# Mutating a minibinder against pyridoxal kinase

The target is pyridoxal kinase from Alphaproteobacteria: MTRVLILSSHVAASRVGGRVAVSAMEARGIDTVFCPTVLLGRHPGHGAPGGGAVPPEQFGSMLEGVAAQGLFAQFDAVLTGYFASAEQVEIAAAAIGEIRKASPHPLIVVDPIIGDHGALYVAEDVAIAIRDQLLPLANIITPNAFELGWLSGREITSPDDFIAAAGAVSPVTFMTSARFGDRFGTAYHSGGHAVLAAHAELDGLPNGTGDFLTAEWLAELLTGAEPGTAFETAARNTLDVALKAREGQMSDLPDIHARQLPLHPDAGIDLQPLND

The starting binder, 93 residues long: RMPGLIHLKKLEDDDDDDGGERYRLDVILNILEDEDAEEVVEETKEDIRAVLEHKGFSEEEIEEAVEEFEEAAEEELEKGKRLIDITLRLKKR

Predicted starting complex, target first:
Amino acid sequence: MTRVLILSSHVAASRVGGRVAVSAMEARGIDTVFCPTVLLGRHPGHGAPGGGAVPPEQFGSMLEGVAAQGLFAQFDAVLTGYFASAEQVEIAAAAIGEIRKASPHPLIVVDPIIGDHGALYVAEDVAIAIRDQLLPLANIITPNAFELGWLSGREITSPDDFIAAAGAVSPVTFMTSARFGDRFGTAYHSGGHAVLAAHAELDGLPNGTGDFLTAEWLAELLTGAEPGTAFETAARNTLDVALKAREGQMSDLPDIHARQLPLHPDAGIDLQPLND
Amino acid sequence: RMPGLIHLKKLEDDDDDDGGERYRLDVILNILEDEDAEEVVEETKEDIRAVLEHKGFSEEEIEEAVEEFEEAAEEELEKGKRLIDITLRLKKR
């Protein structure tokens, strides 16, 4: 049985963060173990969220309970997303270390949720902890363009900048909201190979689109796709569900069955090489 | 720092002519300029052994895969490449 540990946000009223990851993976028959980092009533984009951060001691105790169930020997992947404190990041990194001791080479997917639009929106100590303690453990990272720039210490304005930054940080990188001149989309780098899934920049996208892309890519990989094929499929599926949500004027992603939606080969994605 | 990704996938084989199980092993390496490439390759060989042992490959099958990986990796390093993507096709009896 394919099994994934998810360390991310829980938002009761919205399919975002860890809830999207659970939904996307379980729709594929992937078993999920979800340890929330926050428990919110609604997404902050709708106003005051309610709820709050999971205290670090409780977060650690929850992971100890998962370990006591013998599950640290059974994870095929760990997916991290939003963290509320540097201490949660330290606890997550330690747990990943224990998982690697108990199981050979689970995939470590880090969505480094630290900022956008030129600024951090987490405390700086959280961003530093992600960069220094969590990111070195990652096989795959899924930053936006601001986040990759911050994490790599490189300004990213060209495909060559992206390739250099990605190659320095992780074996596999997705960079969302990539912009190279007139082109916009999600950039992918693996082993020196780089591709842009180019599409029109869409307004009014629902919350959680980035979370869905990350979860969908991981689910594709875990169910048999090669890394590049998994990227292509995840990008197309994400655009399909985003367009459907936009057509319905929905603020949240569609139901758990999103992957059962028709794939649209003409969904407006143009796969463009970024290097040879 | 994690220099690589190792992913083993059992293939669904439409031509199951000898009862063996077929696998794809993806190995992706990012070897930084200040890292010792031979050390990274040796560490990756040990990681591949651990992955294949966990999936029940025999010692002979494991060493064949490790040798194939090493040859492919050394060939890429001789070309001056330090961002490496190797795919192997493996069979488990």

The site combines a hydrophobic patch (target Leu107, Ile140, Pro171, Val172 and Leu221) with exposed backbone and a loop carrying Pro104 and His105. Binder Leu5, His7 and Ile28 cover the patch, Arg24 and Asn30 hydrogen-bond to the surrounding target backbone, and the binder's first helix lies against the loop.

All structures and binding changes here are computed predictions, not measurements.

## 1. Positions 4, 54 and 85

Applied to the starting binder, Gly4→Pro + His54→Tyr + Asp85→Ala is predicted to be severely detrimental to binding. In the incumbent, the backbone of loop residue Gly4 hydrogen-bonds to target Asn139, helical His54 rests on target Pro104, and Asp85 grazes target Ser190 and Gly191. The mutant cannot be placed reliably, so the responsible change is unknown.

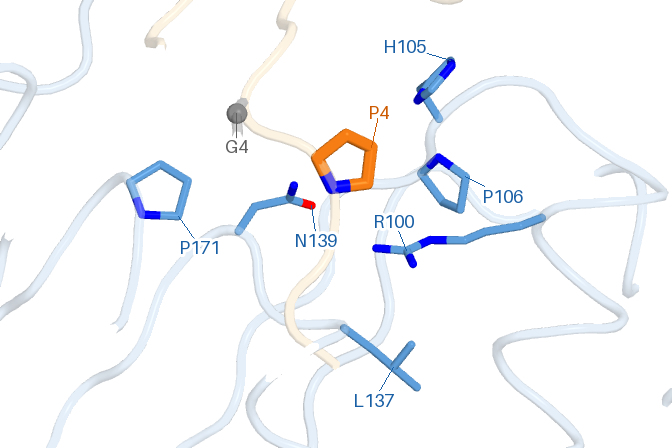
Gly4→Pro laid onto the earlier pose near target His105, Asn139 and Pro171, with the old side chain gray, the new one orange and target residues blue. Each close-up shows one of several predicted models, with close polar atoms joined by dashes; the text goes by what most predictions agree on, which may be fewer bonds.

## 2. Positions 1 and 50

The Arg1→Leu + Ala50→Trp mutant shows far poorer predicted binding. Binder Arg1 and Ala50 only brush target Pro136 and Pro104, respectively, yet no credible complex survives their replacement. An indole on the first helix may crowd the target loop, although the lost charge could also matter.

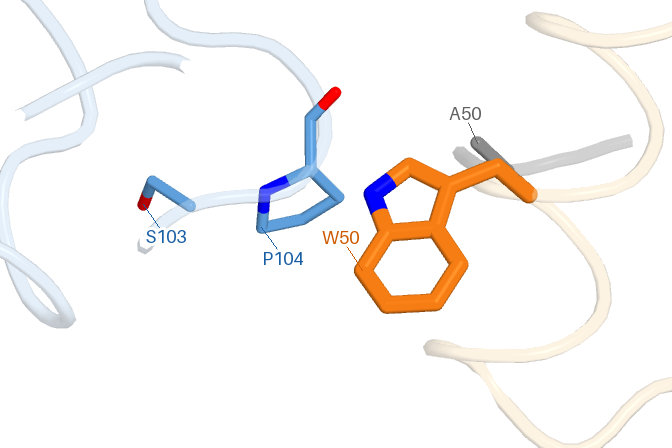
Ala50→Trp beside target Ser103 and Pro104.

## 3. Positions 1 and 9

After Arg1→Pro + Lys9→Gly, binding is expected to fall sharply. Lys9, on the binder's first strand, originally lies against target Thr223 and Gly224; the mutant has no dependable placement. Glycine removes that side chain and may loosen the strand, but its effect cannot be separated from the proline's.

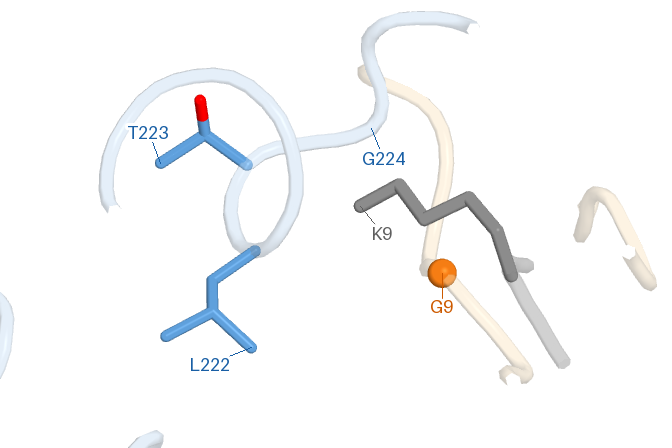
Lys9→Gly beside target Leu222, Thr223 and Gly224.

## 4. Positions 2 and 30

Met2→Ala + Asn30→Leu is predicted to harm binding greatly. Binder Met2 contacts target Arg100, Leu137 and Ala138, while Asn30, on the second strand, hydrogen-bonds to the backbone of target Gly167 and Ser170. Alanine lacks methionine's reach and leucine's side chain cannot make those bonds; either may explain why the mutant finds no convincing position.

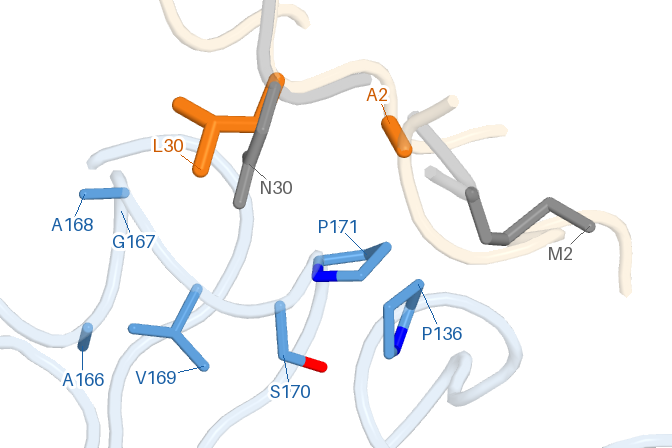
Met2→Ala + Asn30→Leu laid onto the earlier pose, near target Pro136, Gly167 and Ser170.

## 5. Positions 29 and 83

The Leu29→Tyr + Leu83→Tyr mutant shows better predicted binding and replaces the starting design as incumbent. On the third strand, Tyr83 covers target Gly191 and Gly192 as leucine did, and a flat ring plausibly suits this exposed backbone. Position 29 has no consistent target contact before or after.

Elsewhere, binder Met2 gives up target Leu137 and its backbone bond to Pro136, gaining target Ala168, Val169 and Ser170, while binder Leu5 loses target Asn139. The benefit could therefore partly reflect a rearranged interface.

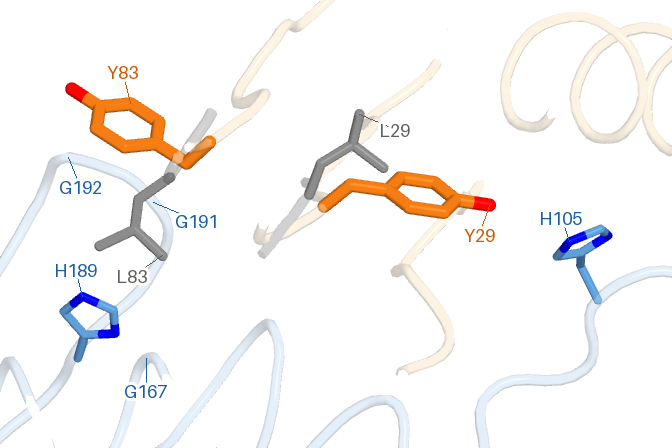
Leu29→Tyr + Leu83→Tyr with target His105, His189, Gly191 and Gly192.

## 6. Positions 28, 54 and 85

After Ile28→Asn + His54→Lys + Asp85→Tyr, modelled binding is much reduced. The original residues touch target Pro171, Pro104 and Gly191, respectively, whereas the mutant's position is uncertain. A polar amide at 28 probably suits the hydrophobic patch poorly, though the other mutations may contribute.

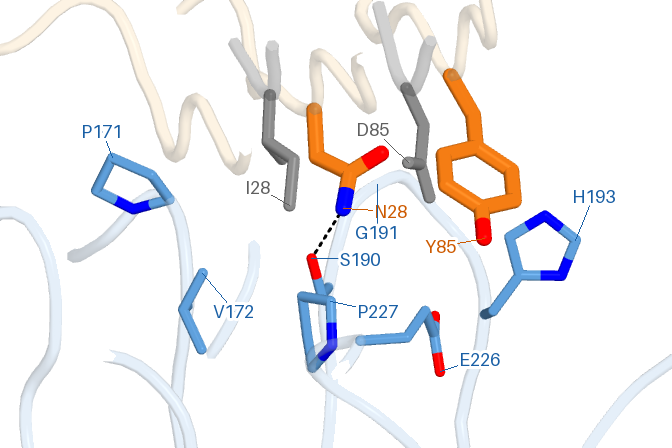
Ile28→Asn + Asp85→Tyr near target Pro171, Val172, Ser190 and Gly191.

## 7. Positions 5 and 9

Applied to the incumbent, Leu5→Phe + Lys9→Ile is predicted to benefit binding, and both first-strand mutations are kept. Phe5 retains leucine's contacts with target Leu107, Ile140 and Pro171 and extends to Val172, Leu221 and Pro227. Ile9 touches only target Gly224, giving up lysine's contacts with Leu222 and Thr223, including a hydrogen bond to the Leu222 backbone. Binder Asp47 gains a backbone hydrogen bond with target His105. Fuller occupation of the hydrophobic patch is the likeliest explanation, although neither mutation is tested alone.

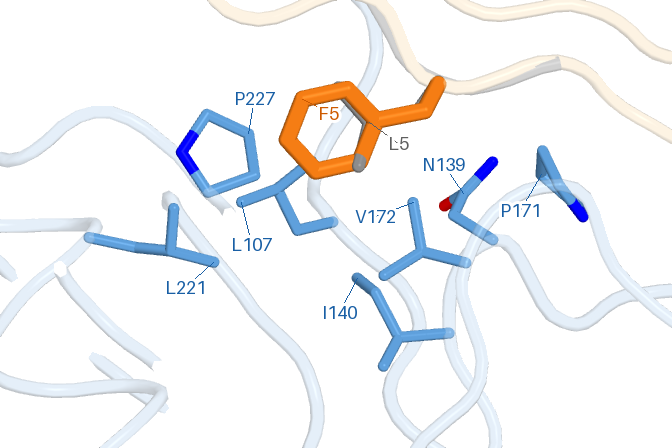
Leu5→Phe among target Leu107, Ile140, Pro171, Val172, Leu221 and Pro227.

## 8. Positions 4, 20 and 74

The Gly4→Pro + Gly20→Ala + Glu74→Gln mutant shows better computed binding, and all three changes carry forward. Pro4 preserves the backbone bond to target Asn139 and adds contact with His105, perhaps also stiffening the binder's loop. Positions 20, in a loop, and 74, in the second helix, make no persistent target contact.

Binder Phe5, Ile28 and Tyr83 gain target Asn139, Val172 and Gly167, respectively, while Asp47 loses its backbone bond and Asp85 loosens from target Gly191. Gly4→Pro also appears in mutant 1, so that loss presumably reflects its companions or the earlier background.

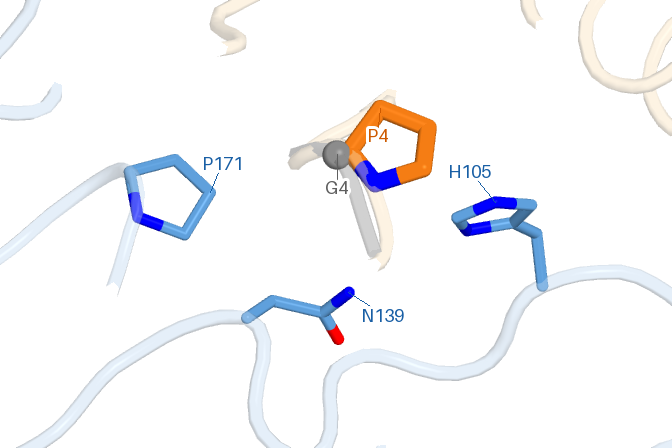
Gly4→Pro with target His105, Asn139 and Pro171.

## 9. Positions 1 and 32

After Arg1→Leu + Leu32→Tyr, predicted binding is reduced, and the incumbent stays. Leu1 skims target Pro136 as arginine did, and loop residue Tyr32 settles onto target Ala168. However, binder Met2 loses Ala168, Pro3 loses target Pro136, and Asn30 exchanges its hydrogen bond to target Gly167 for simple contact. The larger ring may gain its place at its neighbours' expense.

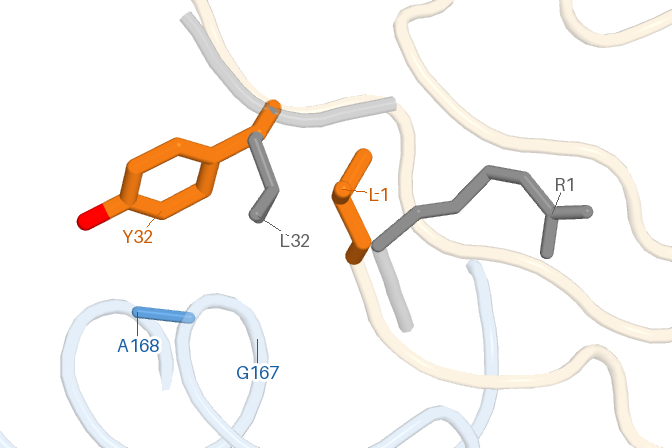
Arg1→Leu + Leu32→Tyr with target Gly167 and Ala168.

## 10. Positions 2, 5 and 32

Met2→Thr + Phe5→Trp + Leu32→Asn is predicted to be strongly detrimental. The short Thr2 keeps only target Pro171. Trp5 reaches target Trp217 but loses Asn139, Ile140 and Pro171, and Asn32 remains marginal. Binder Asn30 again loses its bond to target Gly167, and Pro3 and Tyr83 also shed contacts. Tryptophan may be too large to sit as phenylalanine does, though shortening residue 2 could matter as much.

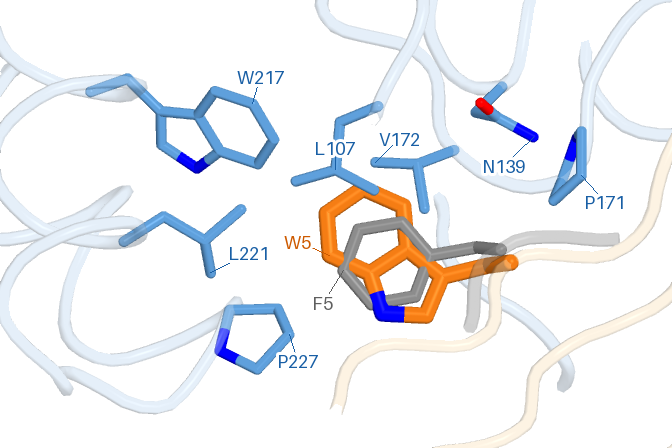
Phe5→Trp among target Leu107, Val172, Trp217, Leu221 and Pro227.

## 11. Positions 5 and 24

The Phe5→Ala + Arg24→Ile mutant shows much poorer modelled binding. No trustworthy complex emerges. Alanine would leave the hydrophobic patch largely unfilled, and isoleucine on the second strand cannot reproduce arginine's hydrogen bonds to the backbone of target Gly224 and Ala225. Either loss might suffice.

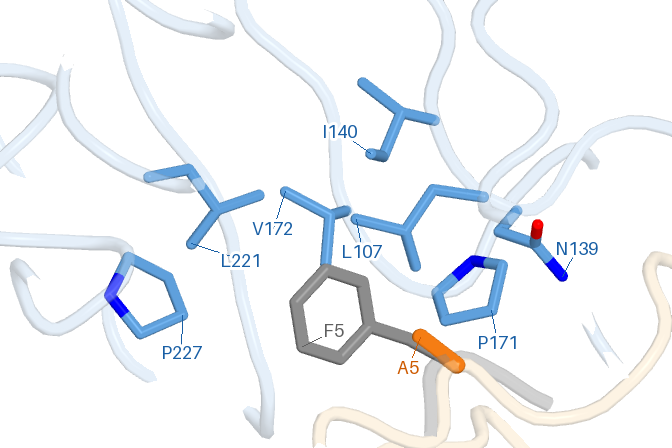
Phe5→Ala laid onto the earlier pose, among target Leu107, Ile140, Val172 and Leu221.

## 12. Positions 54 and 85

After His54→Arg + Asp85→Glu, predicted binding is essentially unchanged, and neither mutation is kept. Arg54 retains target Pro104, adds Ser103 and hydrogen-bonds to the backbone of Ala73 and Ala102. Glu85 bonds to target Ser190, and binder Tyr83 gains target Ile163. The new bonds may merely repay the cost of ordering and desolvating flexible, charged side chains.

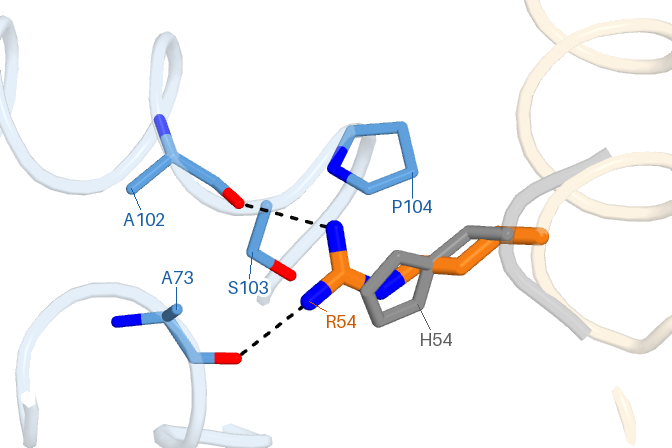
His54→Arg with target Ala73, Ala102, Ser103 and Pro104.

## 13. Positions 47 and 83

Applied to the incumbent, Asp47→Glu + Tyr83→Lys is predicted to weaken binding. Glu47, on the first helix, adds a hydrogen bond to target His105, but Lys83 holds only target Gly191, losing Gly167, His189 and Gly192. Binder Met2 loses target Ala168, and Pro3 trades target Pro136 for Ala138. The missing aromatic face probably outweighs the added bond.

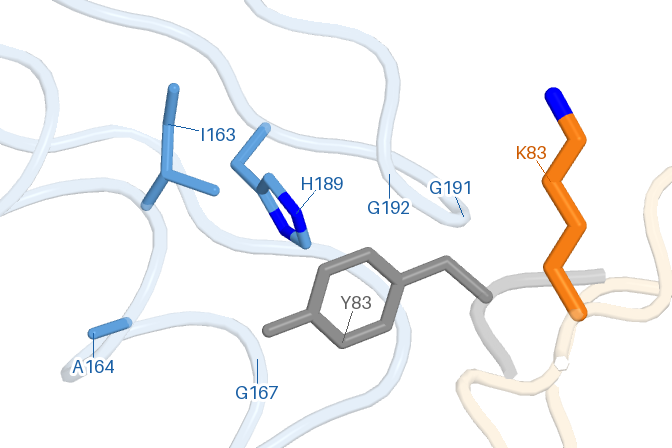
Tyr83→Lys near target Gly167, His189, Gly191 and Gly192.

## 14. Positions 2 and 51

The Met2→Leu + Val51→Met mutant shows about the same computed binding and is not adopted. Leu2 keeps target Ala168, Val169 and Ser170 but releases Pro171, which binder Asn30 now touches. Met51, on the first helix, meets target His105 as valine did. Both positions appear to tolerate these hydrophobic exchanges.

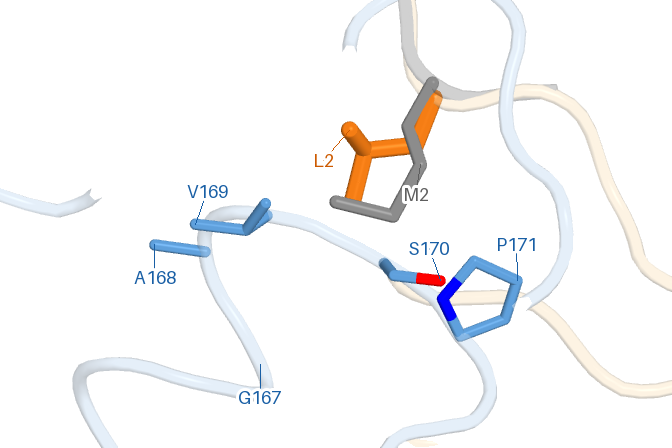
Met2→Leu beside target Ala168, Val169, Ser170 and Pro171.

## 15. Positions 6, 28 and 50

After Ile6→Gln + Ile28→Tyr + Ala50→Met, binding is expected to drop steeply. In the incumbent, Ile6 meets target His105, Ile28 fits against target Pro171, Val172 and Pro227, and Ala50 touches target Pro104. Without a reliable mutant complex, added polarity at 6 and crowding at 28 or 50 remain conjectures.

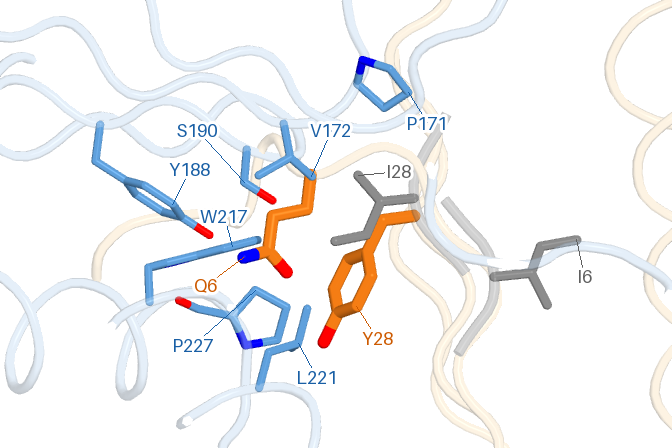
Ile6→Gln + Ile28→Tyr laid onto the earlier pose, with target Pro171, Val172 and Pro227.

## What the target wants

The best design is mutant 8, which carries Gly4→Pro + Leu5→Phe + Lys9→Ile + Gly20→Ala + Leu29→Tyr + Glu74→Gln + Leu83→Tyr. Its interface is confidently modelled, and its predicted binding is far better than the starting binder's.

Its sequence: RMPPFIHLIKLEDDDDDDGAERYRLDVIYNILEDEDAEEVVEETKEDIRAVLEHKGFSEEEIEEAVEEFEEAAQEELEKGKRYIDITLRLKKR

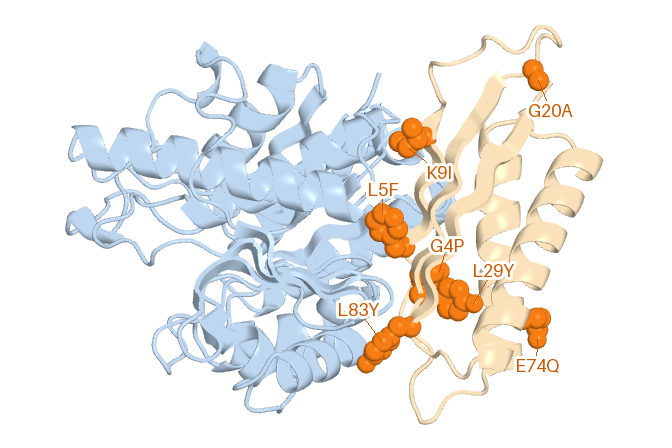
The final complex, with the target pale blue, the binder pale orange and side chains that differ from the start as orange spheres.

Because mutations always come in groups, preferences at single positions are inferences. The predictions favor a hydrophobic centre, with binder Phe5, flanked by His7 and Ile28, filling the patch around target Leu107, Val172 and Leu221. Around it, they favor a flat aromatic at binder position 83 over target Gly191 and Gly192, methionine or leucine at 2, and, in this background, proline at 4. They also favor retaining Arg24 and Asn30 as hydrogen-bond donors to the target backbone, and a small residue at 50 beside target Pro104.

The predictions disfavor combinations that put alanine or tryptophan at binder position 5, a polar or bulky residue at 28, a short one at 2, glycine at 9 or lysine at 83. Extra hydrogen bonds at the rim bring no evident predicted gain and should not be bought at the cost of close packing.